# Interface changes in a nanobody designed against histone H1

Histone H1 target sequence: MSNPVTEKWTEIKTLIESIDLDIHKNAAGNASAGIRARKGLRLLKAQAAELVKITVELDKQKKLSR

Starting nanobody (VHH) sequence: EVQLVESGGGLVQPGGSLRLSCAASGFTFSTNDMYWVRQAPGKGLEWVSEIEFDGSTTKYPQSVRGRFTISRDNAKNTLYLQMNSLRPEDTAVYYCAKPKHPSIHPIKNLDELVRGQGTLVTVSS

This is the structural model for those sequences.
Amino acid sequence: MSNPVTEKWTEIKTLIESIDLDIHKNAAGNASAGIRARKGLRLLKAQAAELVKITVELDKQKKLSR
Amino acid sequence: EVQLVESGGGLVQPGGSLRLSCAASGFTFSTNDMYWVRQAPGKGLEWVSEIEFDGSTTKYPQSVRGRFTISRDNAKNTLYLQMNSLRPEDTAVYYCAKPKHPSIHPIKNLDELVRGQGTLVTVSS
Repeated sequence: MSNPVTEKWTEIKTLIESIDLDIHKNAAGNASAGIRARKGLRLLKAQAAELVKITVELDKQKKLSR
Repeated sequence: EVQLVESGGGLVQPGGSLRLSCAASGFTFSTNDMYWVRQAPGKGLEWVSEIEFDGSTTKYPQSVRGRFTISRDNAKNTLYLQMNSLRPEDTAVYYCAKPKHPSIHPIKNLDELVRGQGTLVTVSS
């Protein structure tokens, strides 16, 4: 029974850790890590947008419960 | 709960076309890579196509490249497979699929996918 905001945030942090690893491998010359890192960055953008929606929905629920 | 519901299968003659659809619910469709896989009678599961979560990249094995086109509509939570120039060897149950655990790493095997119930495509004269 976790909060959907913090649950999504944890998911994003895990994704960032994966991107970080592949960024460093790419900088050291691994081209396939670069492909994964770029996909990860596109996904991070999409997941951040989703978290924005989740936080807005939470705010609506708090306002309605007053 | 995750639901993947395929439709559009049927009987067609060689050289014919079909368009498969998959209605998705119970997960955020627009952040999931999506797949078509198929299983011919008496055979194992075979990868047919992949489309990345944002539609930016599509991939096909050589056996279907140039004949099949995967697409998605993230506003409608729907995945599509346009199948042209069908051959008898395309006869199979076709499944819409998503990763069990989404990741930036490619799936290594088809056991990593959650599949729908499938739609039967029969190509026969």

The site lay on target helices, where basic R36, K39 and R42 adjoined nonpolar L43 and A46. The starting binder formed salt bridges from D33 to target K39 and from E52 and D54 to target R42, which also hydrogen-bonded to binder S56. Binder F53 rested against target K39, R42 and L43. In CDR1, T28 met target E50, and T31 covered target L43, A46 and Q47. In CDR3, I104 lay against target S18 and R36, and H105 against the same arginine.

All structures and outcomes described here were computed, not measured. Numbering is sequential along each chain and follows no antibody scheme. Every change was made in the binder, starting from the best design so far, called the parent.

## Round 1

F53->Y + I104->N scored about level with the parent and was not kept. Binder Y53 gained a hydrogen bond to the target R42 backbone but lost its packing on K39. Binder N104 hydrogen-bonded to target S18, D22 and the R36 backbone, while binder S56 lost its bond to target R42. The new polar contacts may only have compensated for those given up.

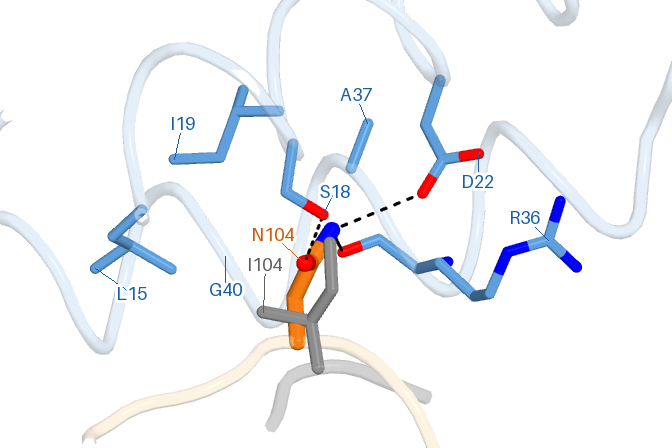
I104->N near target S18, D22 and R36, with the old side chain gray, the new one orange and target residues blue. These views use one predicted model apiece and draw its polar contacts as dashes; a bond that most other predictions lack is treated as absent in the text.

## Round 2

F53->Y + D54->K was predicted to diminish binding greatly, and the variant could not be placed reliably on the target. Since Y53 had been tolerated in round 1, suspicion fell on the lysine, which put a positive charge where binder D54 had formed a salt bridge with target R42.

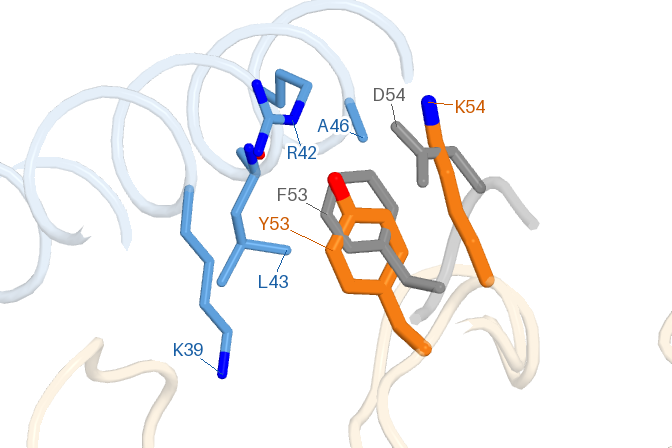
F53->Y + D54->K beside target K39, R42, L43 and A46.

## Round 3

T28->Y + I104->T scored above the parent and replaced it. Binder Y28 exchanged the threonine's contact with target E50 for packing against target K8 and I54, plausibly through the ring's longer reach. Binder T104 traded packing for a hydrogen bond to target S18, and binder F53 picked up target A46. Neither change could be credited alone.

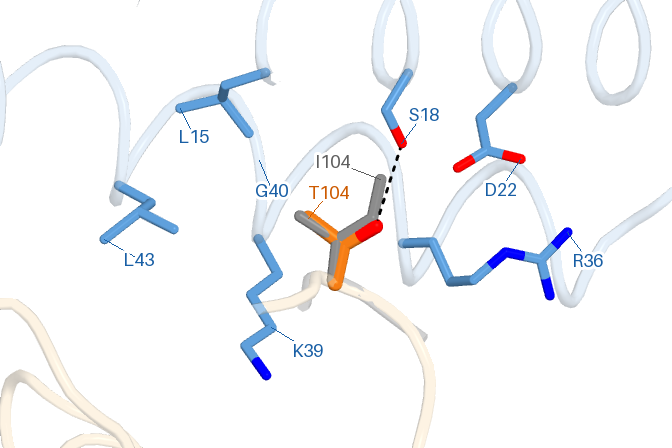
I104->T among target L15, S18, D22 and R36.

## Round 4

S30->F + E52->Q + F53->A + S56->T was predicted to be very harmful, and no dependable binding mode emerged. Glutamine removed the charge that paired with target R42, alanine removed the ring covering target K39, R42, L43 and A46, and phenylalanine lacked the hydroxyl of binder S30, which had hydrogen-bonded to target E50. Any of these could have contributed.

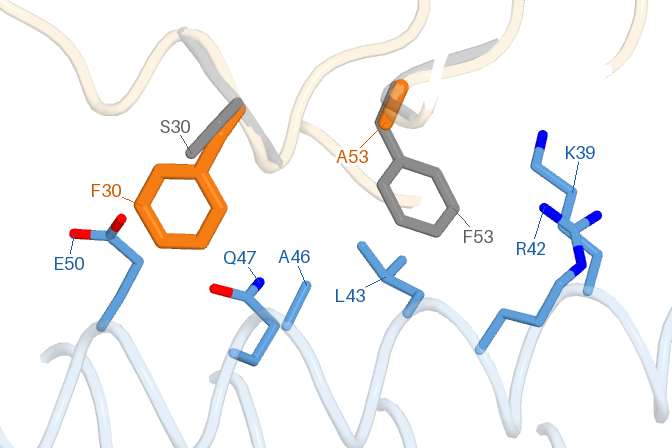
F53->A + S30->F, laid onto the parent's pose, near target R42, L43, A46 and E50.

## Round 5

T31->V + T104->Y was predicted to boost binding, and both changes were carried forward. Binder V31 kept the threonine's contacts with target L43, A46 and Q47. Whereas binder T104 had only hydrogen-bonded to target S18, Y104 packed against target L15, S18, I19, R36, K39 and G40. It also hydrogen-bonded to target D22 and the S18 backbone, and through its own backbone to K39. A large ring with a polar tip appeared to suit this mixed surface, although valine may have shared in the gain.

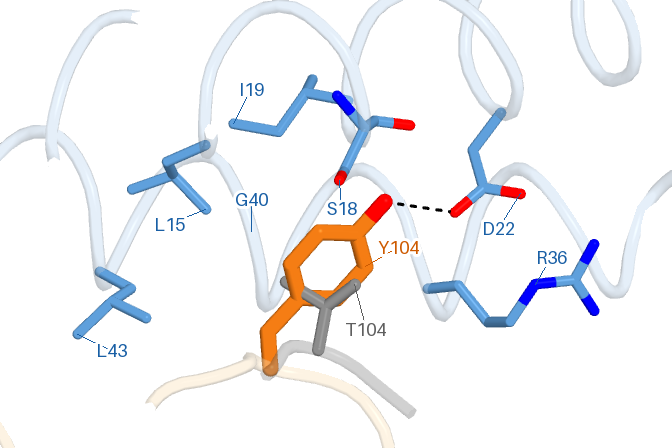
T104->Y among target L15, S18, I19, D22, R36 and G40.

## Round 6

F53->M + S103->I scored far below the parent and gave no trustworthy complex. Flexible methionine may have been a poor substitute for the flat ring lying on target K39, R42, L43 and A46. Alternatively, branched isoleucine may have crowded CDR3, where S103 had only grazed target L43.

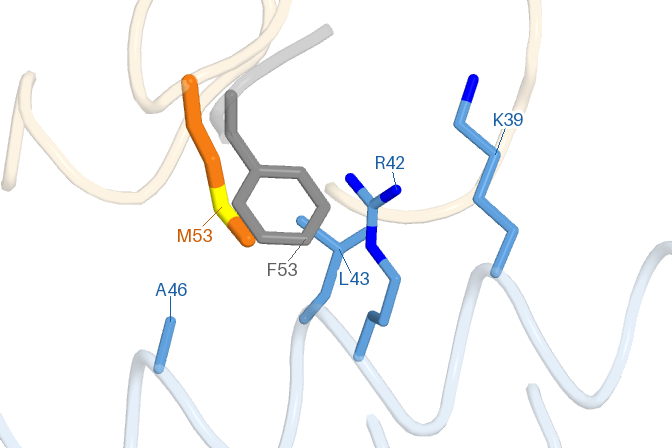
F53->M beside target K39, R42, L43 and A46.

## Round 7

Y28->T + V31->T + H101->K + Y104->I was predicted to be harmful. Binder T28 lost the tyrosine's packing on target K8 and I54, and binder I104 retained only target S18 and R36, without hydrogen bonds. Binder position 31 kept its contacts, and position 101 had no lasting contact before or after, so the missing tyrosines were the likelier cause.

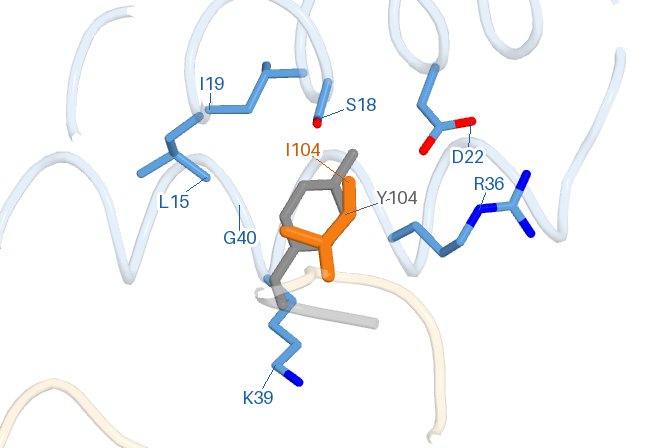
Y104->I among target L15, S18, I19, D22 and R36.

## Round 8

With Y104->H + H105->N, the design scored below the parent. Neither new residue stayed in contact with the target. Binder H105 had only brushed target D22 and R36, so the loss of the tyrosine's packing and hydrogen bonds probably mattered more. In this pairing, a smaller polar ring did not stand in for it.

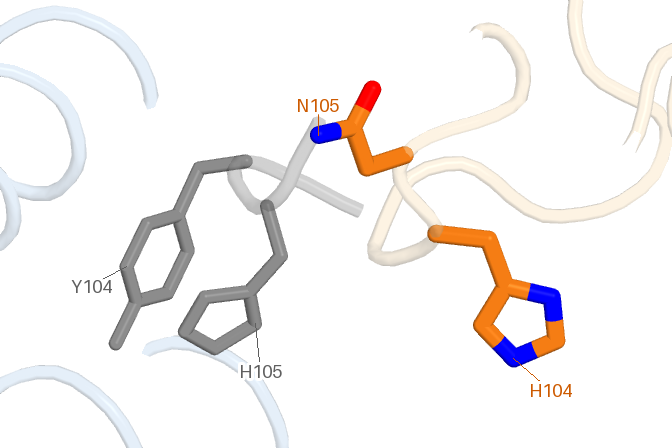
Y104->H + H105->N, with the parent laid onto the new pose and no target residue close enough to draw.

## Round 9

Y28->G + F53->Y + S56->D + S103->G was predicted to diminish binding sharply, and its position on the target was uncertain. Glycine at binder position 28 removed the side chain that had met target K8, E50 and I54, and both glycines may have loosened their loops. The individual effects could not be separated.

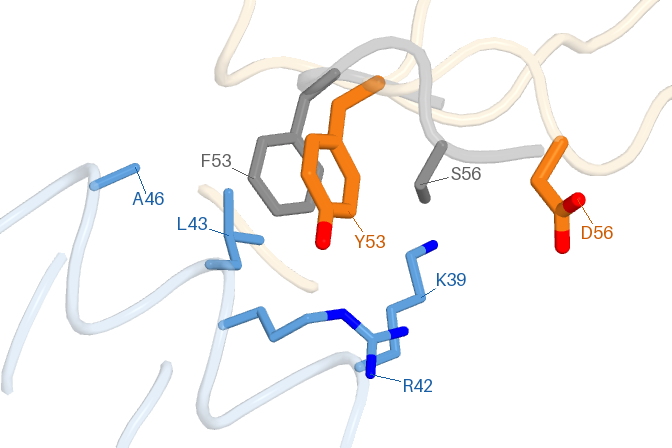
F53->Y + S56->D near target K39, R42, L43 and A46.

## Round 10

V31->T + Y104->I scored below the parent. Binder T31 covered the same target residues as valine, whereas binder I104 gave up the hydrogen bonds and the packing on target L15, I19, K39 and G40. Binder Y28 was retained here, so the setback of round 7 could be reproduced without removing it.

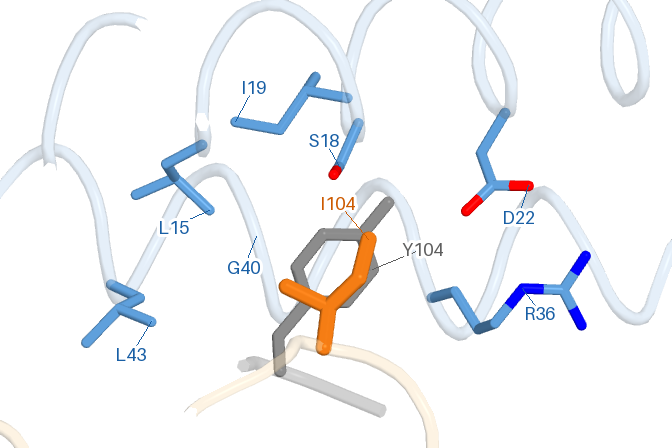
Y104->I beside target L15, S18, I19, D22, R36 and G40.

## Round 11

E52->P + H105->L was predicted to be strongly harmful. Binder P52 lost the glutamate's salt bridges to target K39 and R42, and binder S56 lost its hydrogen bond to that arginine. Binder L105, like the histidine, made only marginal contact. The missing charge, perhaps with distortion of CDR2 by proline, was the likely cause.

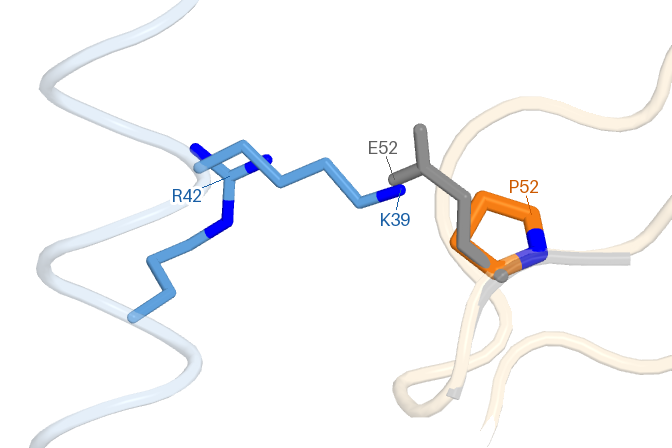
E52->P beside target K39 and R42.

## Round 12

Y28->K + V31->A + F53->V + S56->E scored far below the parent. Binder K28 sat near the like charge of target K53, and binder A31 no longer reached target L43. The smaller V53 lost target K39 and R42, while binder E56 found no stable partner. Target K39 switched its salt bridge from binder D33 to the binder's own E50 and came close to binder K59. Reduced packing and charge repulsion may both have counted.

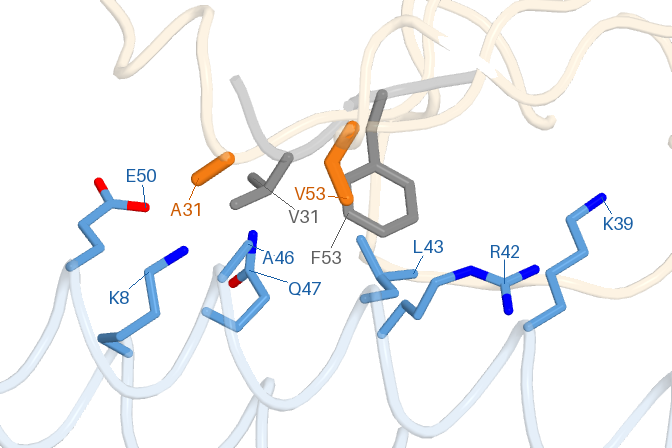
V31->A + F53->V near target K39, R42, L43, A46, Q47 and E50.

## Round 13

Y28->T + S56->D + P102->L + Y104->I was predicted to diminish binding. Binder D56 gained a salt bridge with target R42, and binder L102 only skimmed target E11 and Q47. Binder T28, however, lost target K8 and I54, and binder I104 again held only target S18 and R36. The added charge pair apparently could not offset removal of the tyrosines.

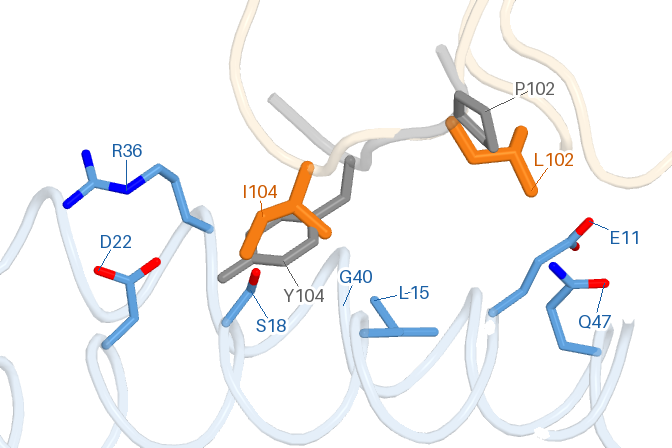
Y104->I + P102->L near target E11, L15, S18, R36 and Q47.

## Round 14

D33->T + F53->W + Y104->L + K108->D scored far below the parent, with no convincing placement on the target. Threonine removed a charge partner of target K39, leucine had no hydroxyl to offer target D22, and tryptophan may have been too bulky for the phenylalanine's site. Binder K108 had made no persistent target contact.

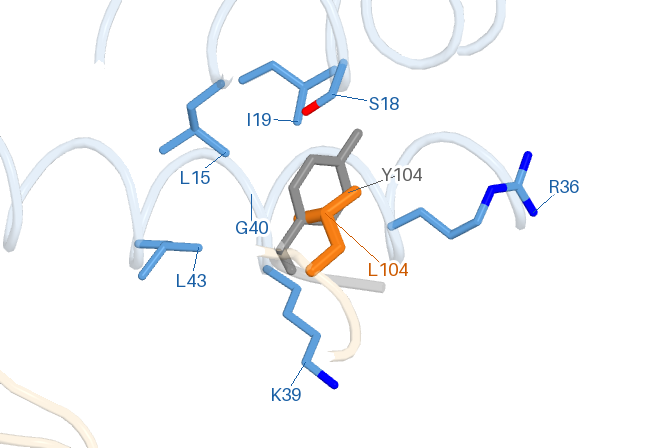
Y104->L among target L15, S18, I19, R36 and K39.

## Round 15

Y104->I + H105->Y was predicted to be harmful. Binder Y105 packed against target R36, but binder I104 showed the same reduced contacts as before. A tyrosine one position along did not compensate, and with V31 unchanged, this result pointed more directly to the value of binder Y104.

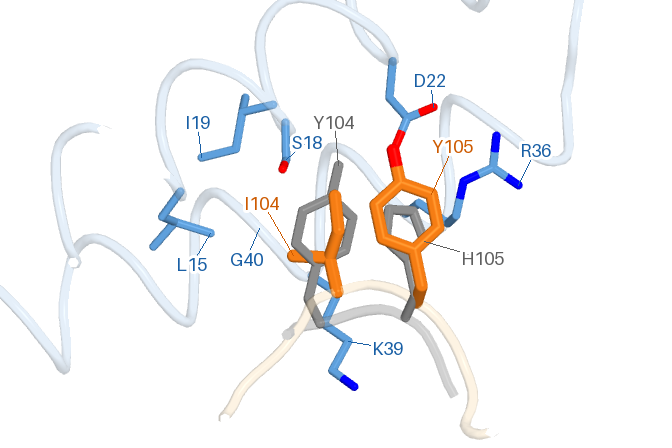
Y104->I + H105->Y near target S18, I19, D22 and R36.

## Round 16

S30->F + E52->I was predicted to diminish binding severely, and the bound arrangement was unresolved. Isoleucine could not replace the salt bridges from binder E52 to target K39 and R42, consistent with rounds 4 and 11. A bulky ring at binder position 30, near target E50, may have added to the penalty.

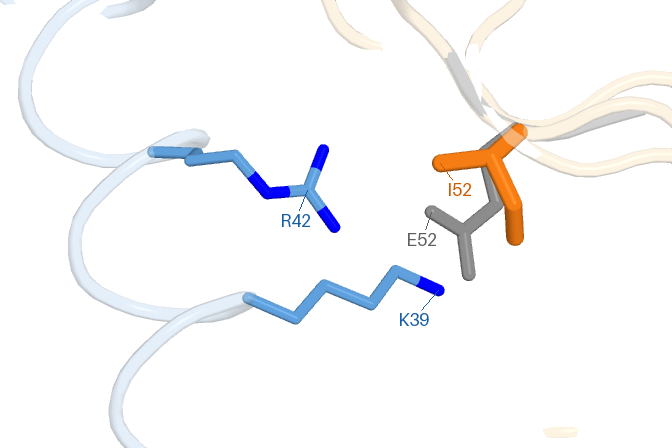
E52->I, laid onto the parent's pose, beside target K39 and R42.

## Round 17

The pair Y28->H + F53->L scored far below the parent and yielded no reliable complex. Histidine offered a smaller ring to target K8, E50 and I54. Leucine kept binder position 53 nonpolar but lacked an aromatic face, which may matter against the long, positively charged side chains of target K39 and R42.

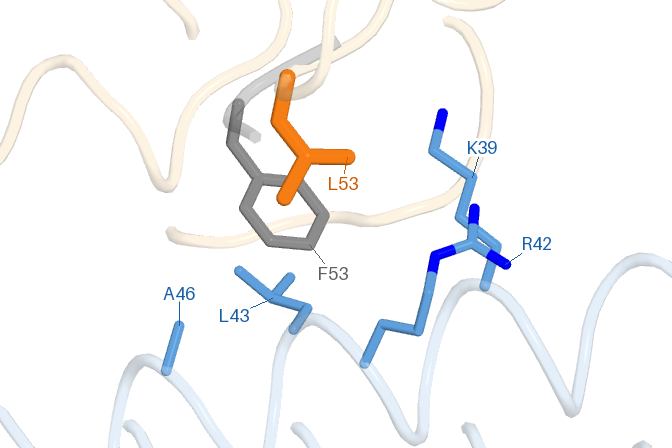
F53->L near target K39, R42, L43 and A46.

## Round 18

S30->T + S56->H + P102->L + S103->G was predicted to be helpful, and the variant became the parent. Binder T30 turned a glancing contact with target E50 into a hydrogen bond, and binder L102 packed against target E11, which proline had scarcely reached. Binder H56 lay against target R42 in place of serine's hydrogen bond, while binder G103 stayed at the fringe of target L43. Several modest adjustments may have added up, but none was tested alone.

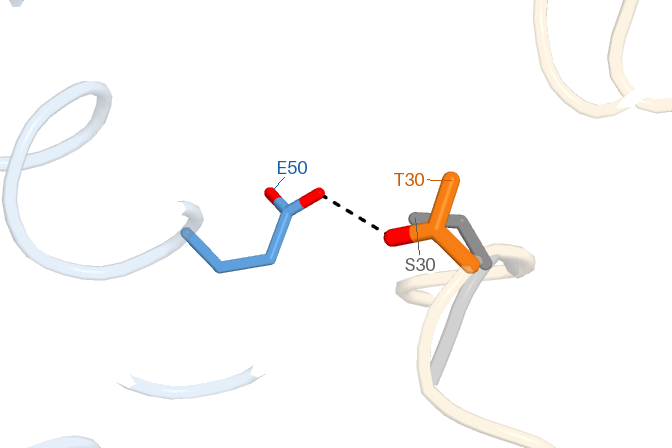
S30->T beside target E50.

## Round 19

E52->A + F53->L + L102->F + Y104->R scored far below the new parent, and no credible binding mode was found. The changes removed an acid and an aromatic ring that had engaged target K39 and R42, and enlarged the side chain at target E11. They also replaced binder Y104 with a positive residue that target R36 and K39 may have repelled.

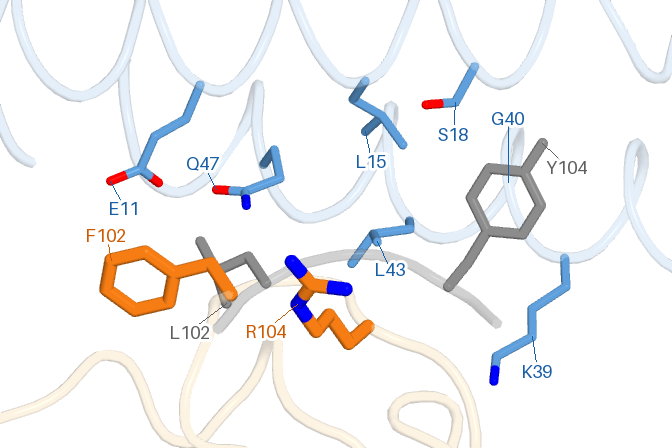
Y104->R + L102->F, laid onto the parent's pose, near target E11, L15, S18, K39 and L43.

## The best design

The design from round 18 was the best overall and scored far above the starting nanobody. It carried T28->Y + S30->T + T31->V + S56->H + P102->L + S103->G + I104->Y, accumulated in rounds 3, 5 and 18, and its interface was predicted with confidence.

Final sequence: EVQLVESGGGLVQPGGSLRLSCAASGFYFTVNDMYWVRQAPGKGLEWVSEIEFDGHTTKYPQSVRGRFTISRDNAKNTLYLQMNSLRPEDTAVYYCAKPKHLGYHPIKNLDELVRGQGTLVTVSS

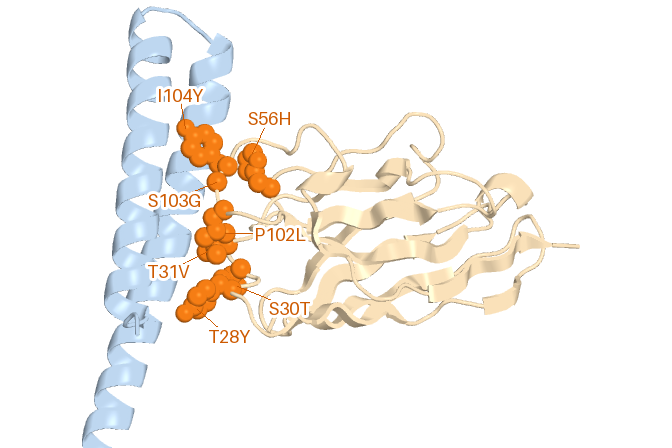
The final complex, with the target pale blue, the binder pale orange and side chains that differ from the start as orange spheres.

## What the target wants from a binder

The predictions favored acidic residues at binder positions 33, 52 and 54, paired with target K39 and R42, and a phenylalanine at binder position 53 spanning those basic side chains and target L43 and A46. Every variant that lost one of these acids scored far below its parent. So did every variant that replaced F53, apart from the tyrosine variant of round 1. These changes always came with others, so their individual roles remained inferences.

At binder position 104, the predictions favored tyrosine, which combined broad packing between the target helices with hydrogen bonds to target D22 and nearby backbone. Toward the other end of the site, they favored a tyrosine at binder position 28 reaching target K8 and I54, with a small branched residue at position 31 against target L43, A46 and Q47. Binder T30, H56, L102 and G103 were favored as a group.

The changes to avoid, on these predictions, were neutralizing or reversing the binder's acids, exchanging F53 for a nonaromatic or much larger residue, and giving up Y28 or Y104. An extra hydrogen bond or salt bridge was not enough to improve predicted binding in variants that also surrendered the packing of these rings.